# Fitting a nanobody to a DUF1508 protein

Our target was a DUF1508 domain-containing protein from Cupriavidus, possibly just one domain of it.

Here is its sequence: MLNLNTRTLFESLMYKDRHLKFDVVERTYGDWCWTYTIDGRTTFSSHGNSYPTRELAAIDAMDEALLRIDKNPV

The binder was a nanobody, which started as: EVQLVESGGRLVRTGGSLRLSCAASGFTSGIPVYGWFRQAPGKEREVVAAISAKGGATWHADSVKGRFTISRDNAKNTVYLQMNSLKPEDTAVYYCAAVGPDRATGRMKTYWGQGTQVTVSS

Structure prediction before any mutation:
Amino acid sequence: MLNLNTRTLFESLMYKDRHLKFDVVERTYGDWCWTYTIDGRTTFSSHGNSYPTRELAAIDAMDEALLRIDKNPV
Amino acid sequence: EVQLVESGGRLVRTGGSLRLSCAASGFTSGIPVYGWFRQAPGKEREVVAAISAKGGATWHADSVKGRFTISRDNAKNTVYLQMNSLKPEDTAVYYCAAVGPDRATGRMKTYWGQGTQVTVSS
């Protein structure tokens, strides 16, 4: 379904009328983590999880966010 | 123990096709995030494709987009990389990586396979 390009991975997007903003950060070399915020209100994080690249962190964050919205409509 | 075993790497001619497989075992719960990486001689390892845990979202690096396709078969715990229109620049050792919970601690950890060599000749 989502064939994400590099530019799209880190943009805000609208999904089923919810606004998503992603933030993916390298804590130390090779150690990436993420957060996302829904509608500028509720923020979720990867907590202590670690990803080897920006792209793997981003795709996991995207997957979680879309599934959460699918399960919890407005 | 989590184990990832790549297979399918071989010598092919420019323009050829090849499918890599990565068999995963040892994950106790959940479906991990998978990535395919490659490392050419004298270069850093780079991610070329990734696939999400649940939703099946995929990403491909611009250098391979339209030529390589990541996919998976959850029933077999196997992830694939279909490589078409191969170029000499694709010559590298290809590694499978999985991000999933460590059996001992429950924390997400990255697991790597041993790699499979792909050589693309002129």
């Amino acid at each position: 379904m989502l064939n994400l390009n590099t530019r799209t991975l880190f943009e805000s997007l609208m999904y089923k009328d919810r606004h998503l903003k992603f933030d993916v950060v390298e804590r130390t070399y090779g150690d990436w983590c993420w957060t996302y915020t829904i509608d500028g209100r509720t923020t979720f994080s990867s907590h202590g999880n670690s990803y080897p690249t920006r792209e793997l962190a981003a795709i996991d964050a995207m997957d979680e966010a879309l599934l959460r919205i699918d399960k919890n409509p407005v | 123990e989590v184990q990832l075993v790549e297979s399918g790497g071989r010598l092919v001619r420019t323009g050829g096709s090849l499918r890599l497989s990565c068999a995963a075992s040892g994950f106790t719960s959940g479906i991990p995030v998978y990535g395919w990486f490659r490392q050419a001689p004298g270069k850093e390892r780079e991610v070329v494709a990734a696939i999400s845990a649940k939703g099946g979202a995929t990403w491909h690096a611009d250098s391979v987009k339209g030529r390589f396709t990541i996919s998976r078969d959850n029933a077999k715990n196997t992830v694939y990389l279909q490589m078409n229109s191969l170029k000499p620049e694709d010559t590298a050792v290809y590694y499978c990586a999985a991000v999933g919970p460590d059996r001992a601690t429950g924390r997400m950890k990255t697991y790597w396979g041993q790699g499979t060599q792909v050589t693309v000749s002129s």

The site comprised a helical face of the target, from Glu55 to Asp70, along with its N-terminal segment and the loop from His47 to Thr53. Numbering runs sequentially along each chain, with no antibody scheme.

All structures and binding effects here were model predictions, and experiments might show something different. Each design was built on the best so far, which we'll call the working design, and only edits that improved on it were carried forward.

## 1. S52G and G55L

We began in the binder's CDR2. Ser52 rested against target Ile59 and Asp63, and the Gly55 backbone hydrogen-bonded to that aspartate. Upon S52G and G55L, the complex was predicted to form more readily, and this became the working design.

Leu55 kept the bond and reached target Leu66 and Leu67, Gly52 only grazed the helix, and binder Gly56 gained a backbone bond to Asp63. Hydrophobic burial and extra room may both have helped.

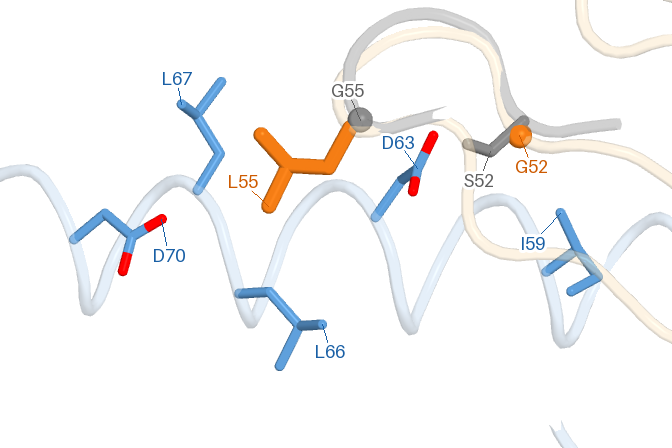
S52G and G55L, with old side chains gray, new ones orange, and target residues including Ile59, Asp63, Leu66 and Leu67 blue. Each close-up shows one of several predicted models, with close polar atoms joined by dashes; the description keeps to bonds found in a majority of the models.

## 2. G52T and L55A

G52T enlarged the glycine facing target Ile59 and Asp63, while L55A shortened the leucine lying on target Leu66 and Leu67. Carrying both, the binder was expected to bind far worse than the working design. It could not be placed reliably, so crowding at 52 and lost packing at 55 remained guesses.

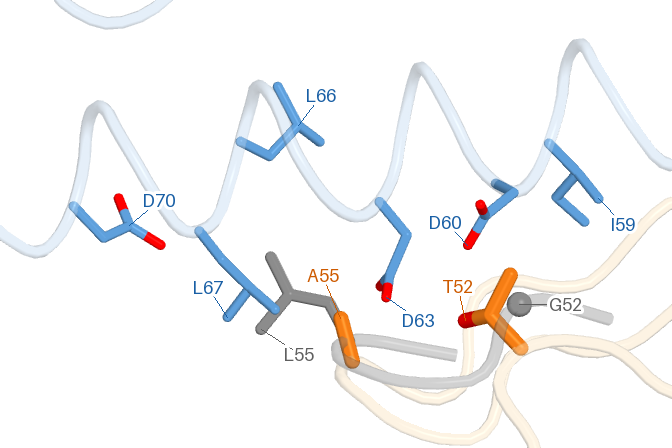
G52T and L55A beside target Ile59, Asp63, Leu66 and Leu67.

## 3. G52Y and V99T

G52Y put a ring in that same spot by the helix, and V99T made a CDR3 contact with target Tyr51 and Pro52 more polar. The predicted change in binding was a large decrease. No trustworthy arrangement emerged, perhaps because tyrosine had no room.

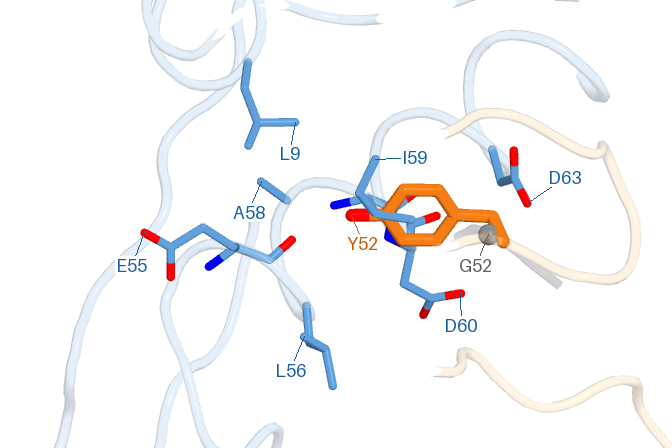
G52Y laid onto the earlier design's pose, near target Leu56, Ile59, Asp60 and Asp63.

## 4. T110F

In CDR3, Thr110 sat against target Pro52. The T110F variant engaged the target far less strongly in the model than the working design did. Phe110 touched target Pro52 and Leu56, but binder Val99 lost its hold on the proline. The ring may have disturbed its neighbours' fit.

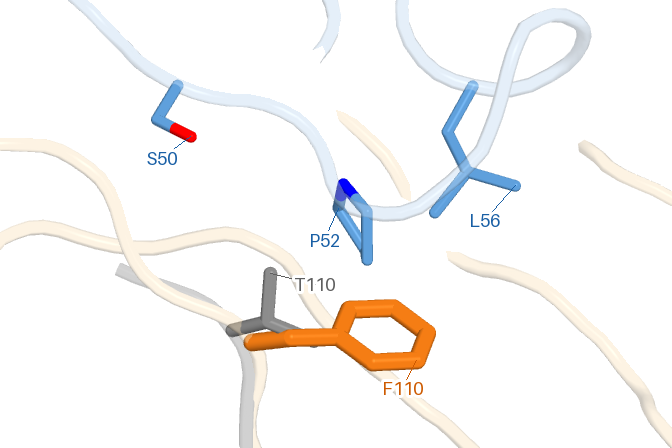
T110F with target Ser50, Pro52 and Leu56.

## 5. G52D and L55F

Back in CDR2, G52D introduced an acid near target Ile59 and Asp63, and L55F replaced the leucine covering target Leu66 and Leu67. Upon these edits, the modelled complex formed far less readily. Its geometry was uncertain, though an aspartate could plausibly both crowd the helix and repel Asp63.

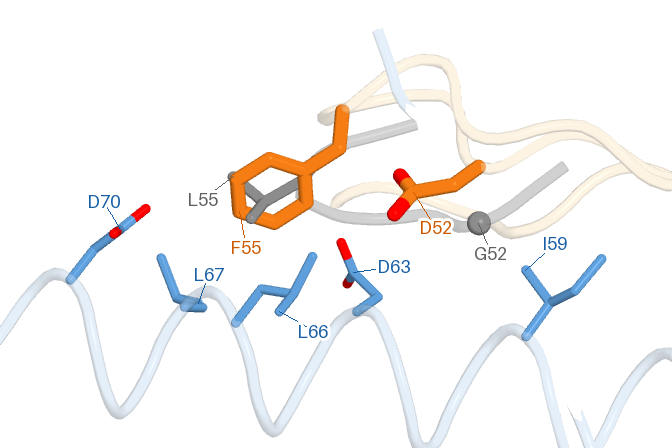
G52D and L55F near target Ile59, Asp63, Leu66 and Leu67.

## 6. I51W

Next door, binder Ile51 only brushed target Ile59. Carrying I51W, the binder was predicted to bind much like the working design. Tryptophan made equally little contact, suggesting that this side chain lay mostly outside the interface. Binder Gly56 lost its bond to target Asp63 at no evident cost.

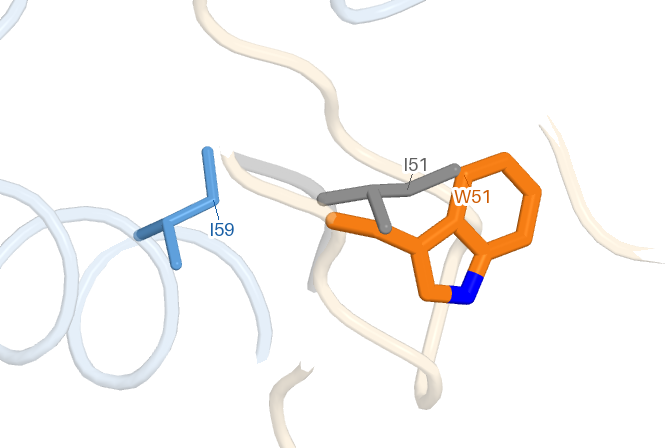
I51W and target Ile59.

## 7. G56E

Gly56 in CDR2 held target Asp63 through its backbone. For G56E, computed binding was essentially unchanged. Glutamate kept that bond, and its charge presumably stayed clear of the target's acids.

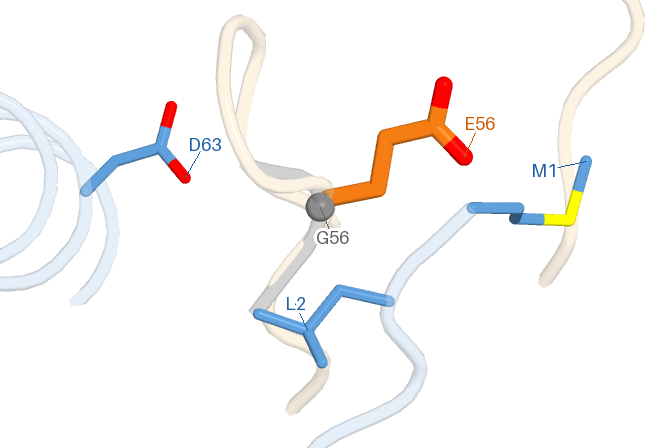
G56E with target Met1, Leu2 and Asp63.

## 8. G56Y and T110D

G56Y changed the same backbone partner of target Asp63, while T110D charged the CDR3 residue on target Pro52. This variant was predicted to engage the target less strongly than the working design did.

Both contacts survived, and binder Trp112 also met the proline, so the contacts offered no explanation. One possibility was the cost of stripping water from Asp110.

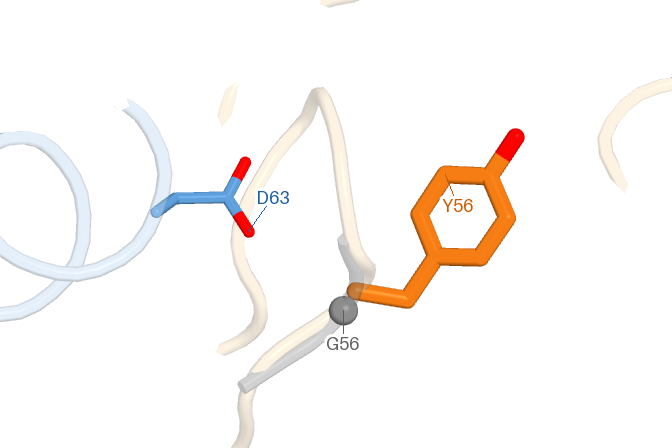
G56Y beside target Asp63.

## 9. V99D and M108L

Within CDR3, Val99 lay against target Tyr51 and Pro52, and Met108 against target Asn49. Upon V99D and M108L, the complex was expected to form less readily.

Leu108 kept its contact and added a backbone bond to Asn49, but Asp99 scarcely reached the target loop. Losing valine's nonpolar packing probably outweighed the contacts gained elsewhere.

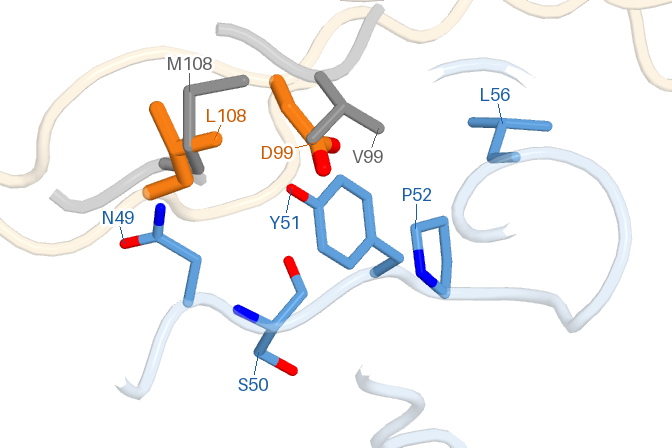
V99D and M108L along target Asn49, Ser50, Tyr51 and Pro52.

## 10. L55R

What about a positive charge in place of binder Leu55, which covered target Leu66 and Leu67? Carrying L55R, the binder bound about like the working design in the model.

Arginine preserved the packing and backbone bond, and added a salt bridge to target Asp70 and a hydrogen bond to target Tyr15. Those gains may only have repaid the cost of partly burying a charge.

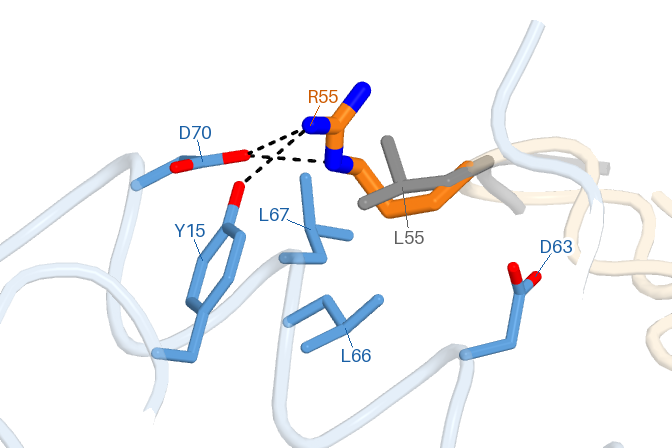
L55R among target Tyr15, Asp63, Leu66, Leu67 and Asp70.

## 11. L55Y and W59L

L55Y altered that same leucine contact, while W59L replaced a CDR2 tryptophan that bonded to target Thr6 and touched Leu9 and Glu55. Predicted binding showed no real change.

Tyr55 retained the helix contacts and bonded to target Tyr15. Leu59 nestled between the target's N-terminal segment and helix, while binder Val99 lost target Pro52. The edits could each have been neutral, or could have cancelled out.

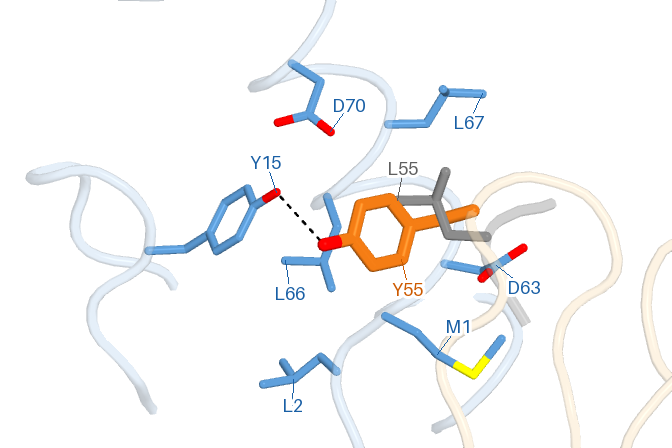
L55Y with target Tyr15, Asp63, Leu66 and Leu67.

## 12. A53R and T110I

Ala53 in CDR2 made a backbone bond to target Asp63, and Thr110 in CDR3 leaned on target Pro52. The variant with A53R and T110I was computed to engage the target less strongly than the working design did.

Both contacts persisted, and Arg53 even formed a salt bridge with target Asp60. That left the decline unexplained, with neither edit tested alone.

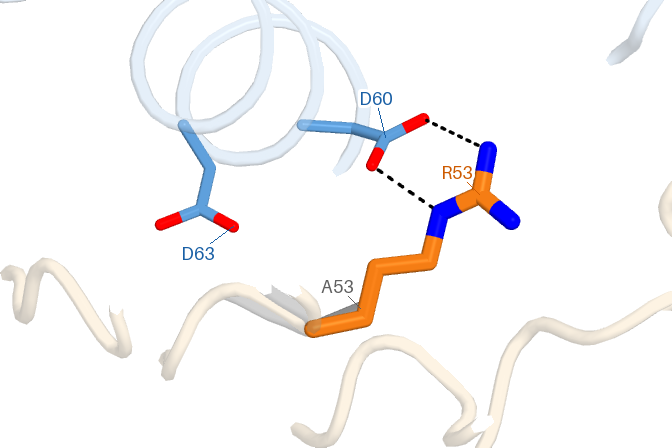
A53R facing target Asp60 and Asp63.

## 13. L55D

We returned to binder Leu55, with its backbone on target Asp63 and its side chain on Leu66 and Leu67. Upon L55D, the complex was predicted to form far less readily.

The backbone bond remained, but the packing vanished and the new carboxylate sat near target Asp63 and Asp70. Since arginine and tyrosine had been tolerated, this position seemed to need a sizeable side chain without negative charge.

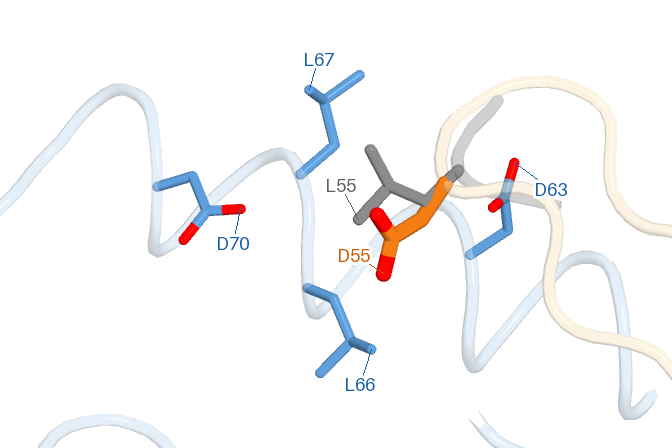
L55D near target Asp63, Leu66, Leu67 and Asp70.

## 14. R107Q and T110Y

In CDR3, Arg107 skimmed target Asn49, and Thr110 contacted target Pro52. Carrying R107Q and T110Y, the binder was expected to bind worse than the working design.

Gln107 found no lasting partner. Tyr110 spread over target Ser50 through Pro52 and bonded to the backbone of target Gly30, yet binder Val99 lost the proline. This echoed T110F and hinted that rings here displaced useful packing.

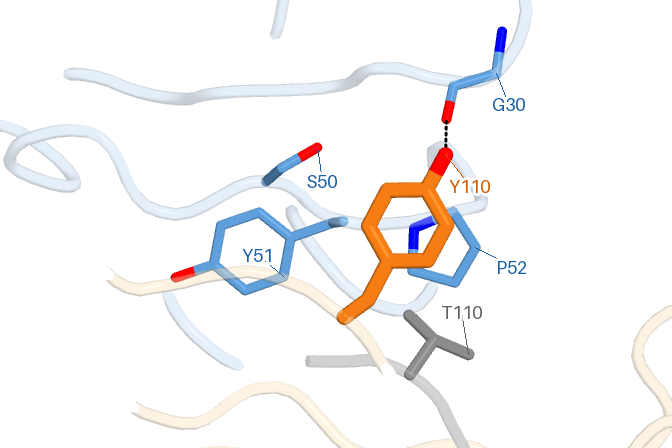
T110Y with target Gly30, Ser50, Tyr51 and Pro52.

## 15. P32R

Over in CDR1, Pro32 had no consistent contact with the target. The predicted change in binding for P32R was an increase, and the edit joined the working design.

Arg32 formed salt bridges with target Asp60 and Glu64, and binder Val33 gained contact with target Tyr51. Those two acids lay one helical turn apart, a spacing that likely suited a long, positive side chain.

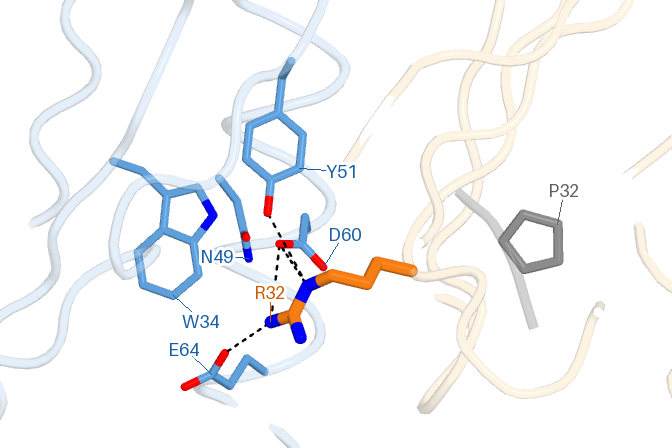
P32R with target Trp34, Tyr51, Asp60 and Glu64.

## 16. A50H and G56K

In CDR2, Ala50 pressed against target Ile59, and the Gly56 backbone bonded to target Asp63. The variant with A50H and G56K was predicted to engage the target far less strongly than the working design did.

No dependable structure resulted. Because position 56 had accepted glutamate, crowding by His50 seemed the likelier cause, though lysine could not be excluded.

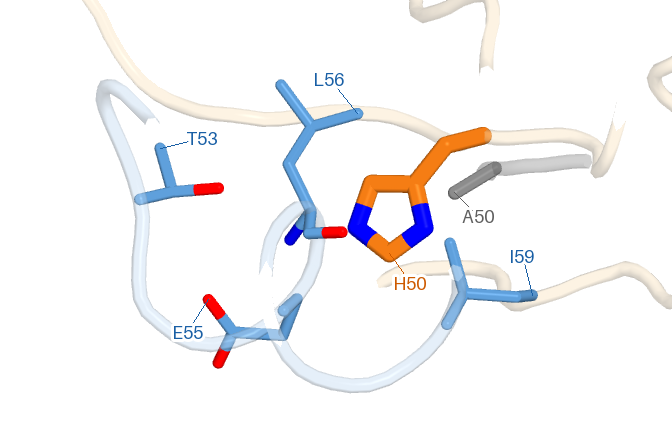
A50H near target Thr53, Glu55, Leu56 and Ile59.

## 17. G52S and W59K

G52S restored serine opposite target Ile59 and Asp63. W59K replaced the tryptophan, which by now bonded to target Thr6 and touched Glu55 and Ile59. Upon these edits, the modelled complex formed far less readily.

Ser52 bonded to Asp63, but the backbones of binder Ala53 and Gly56 let go of it. Lys59 packed only against target Leu9. Either a disrupted backbone network or the missing ring could have been responsible.

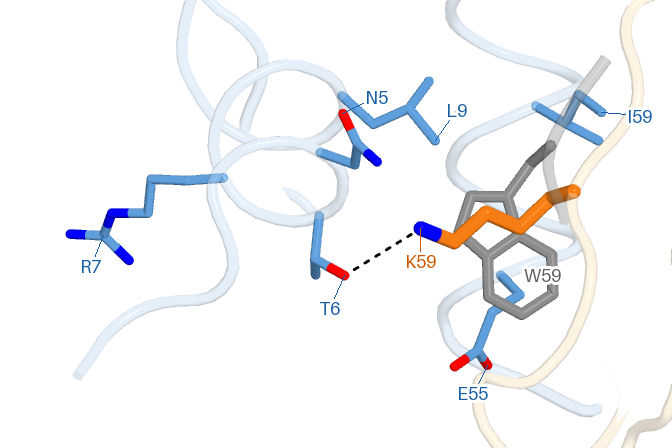
W59K among target Thr6, Leu9, Glu55 and Ile59.

## 18. A57L and M108L

Ala57 in CDR2 offered target Asp63 a backbone bond, and Met108 in CDR3 rested on target Asn49. Carrying A57L and M108L, the binder was predicted to bind better than the working design, and both edits stayed.

Leu57 kept its bond and tucked against target Leu2, Ile59 and Met62. Leu108 added a backbone bond to Asn49 and contact with target Tyr51. More nonpolar burial probably helped, although neither edit was isolated.

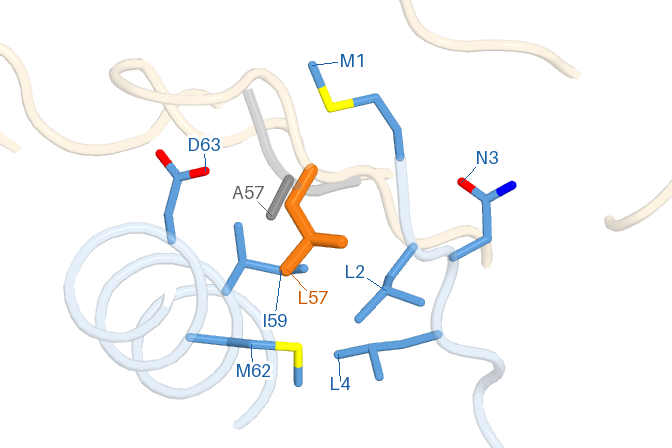
A57L with target Leu2, Ile59, Met62 and Asp63.

## What this target wants from a binder

Design 18 was the best overall, with far better predicted binding than the start. It combined P32R, S52G, G55L, A57L and M108L.

Its sequence was: EVQLVESGGRLVRTGGSLRLSCAASGFTSGIRVYGWFRQAPGKEREVVAAIGAKLGLTWHADSVKGRFTISRDNAKNTVYLQMNSLKPEDTAVYYCAAVGPDRATGRLKTYWGQGTQVTVSS

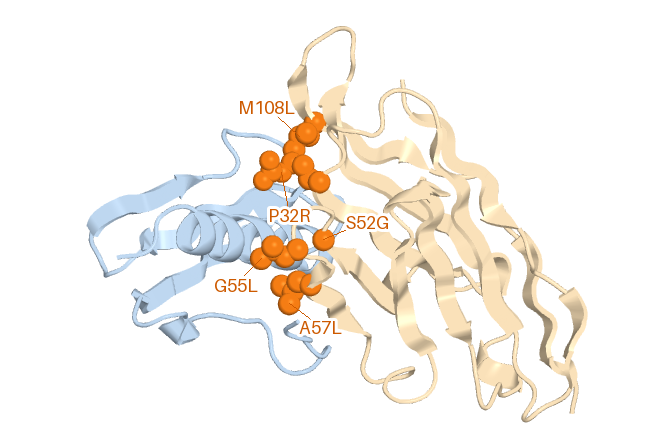
The final complex, with the target pale blue, the binder pale orange, and side chains that differ from the start as orange spheres.

So what should we take away? The predictions favored a CDR2 whose backbone, from 53 to 57, surrounded target Asp63, with small residues at 50 and 52 apparently allowing a close approach. Binder Thr58 paired with the backbone of target Leu2 and Leu4, while arginine at 32 complemented target Asp60 and Glu64.

Around those polar contacts, they favored nonpolar packing. Leucine at binder position 55 covered target Leu66 and Leu67, with arginine or tyrosine apparently serving too. Binder Leu57 bridged the helix and N-terminal segment, and Val33, Phe37 and Trp59 lined the helix. In CDR3, the moderately sized Val99, Leu108 and Thr110 met the target loop.

The predictions argued most clearly against aspartate at binder position 55 and phenylalanine at 110. Paired edits also cautioned against bulk at 50 or 52, lysine at 59, polar residues at 99, and the other replacements tried for Thr110. Extra contacts alone were an unreliable guide, since several designs gained a salt bridge or hydrogen bond with no improvement in predicted binding.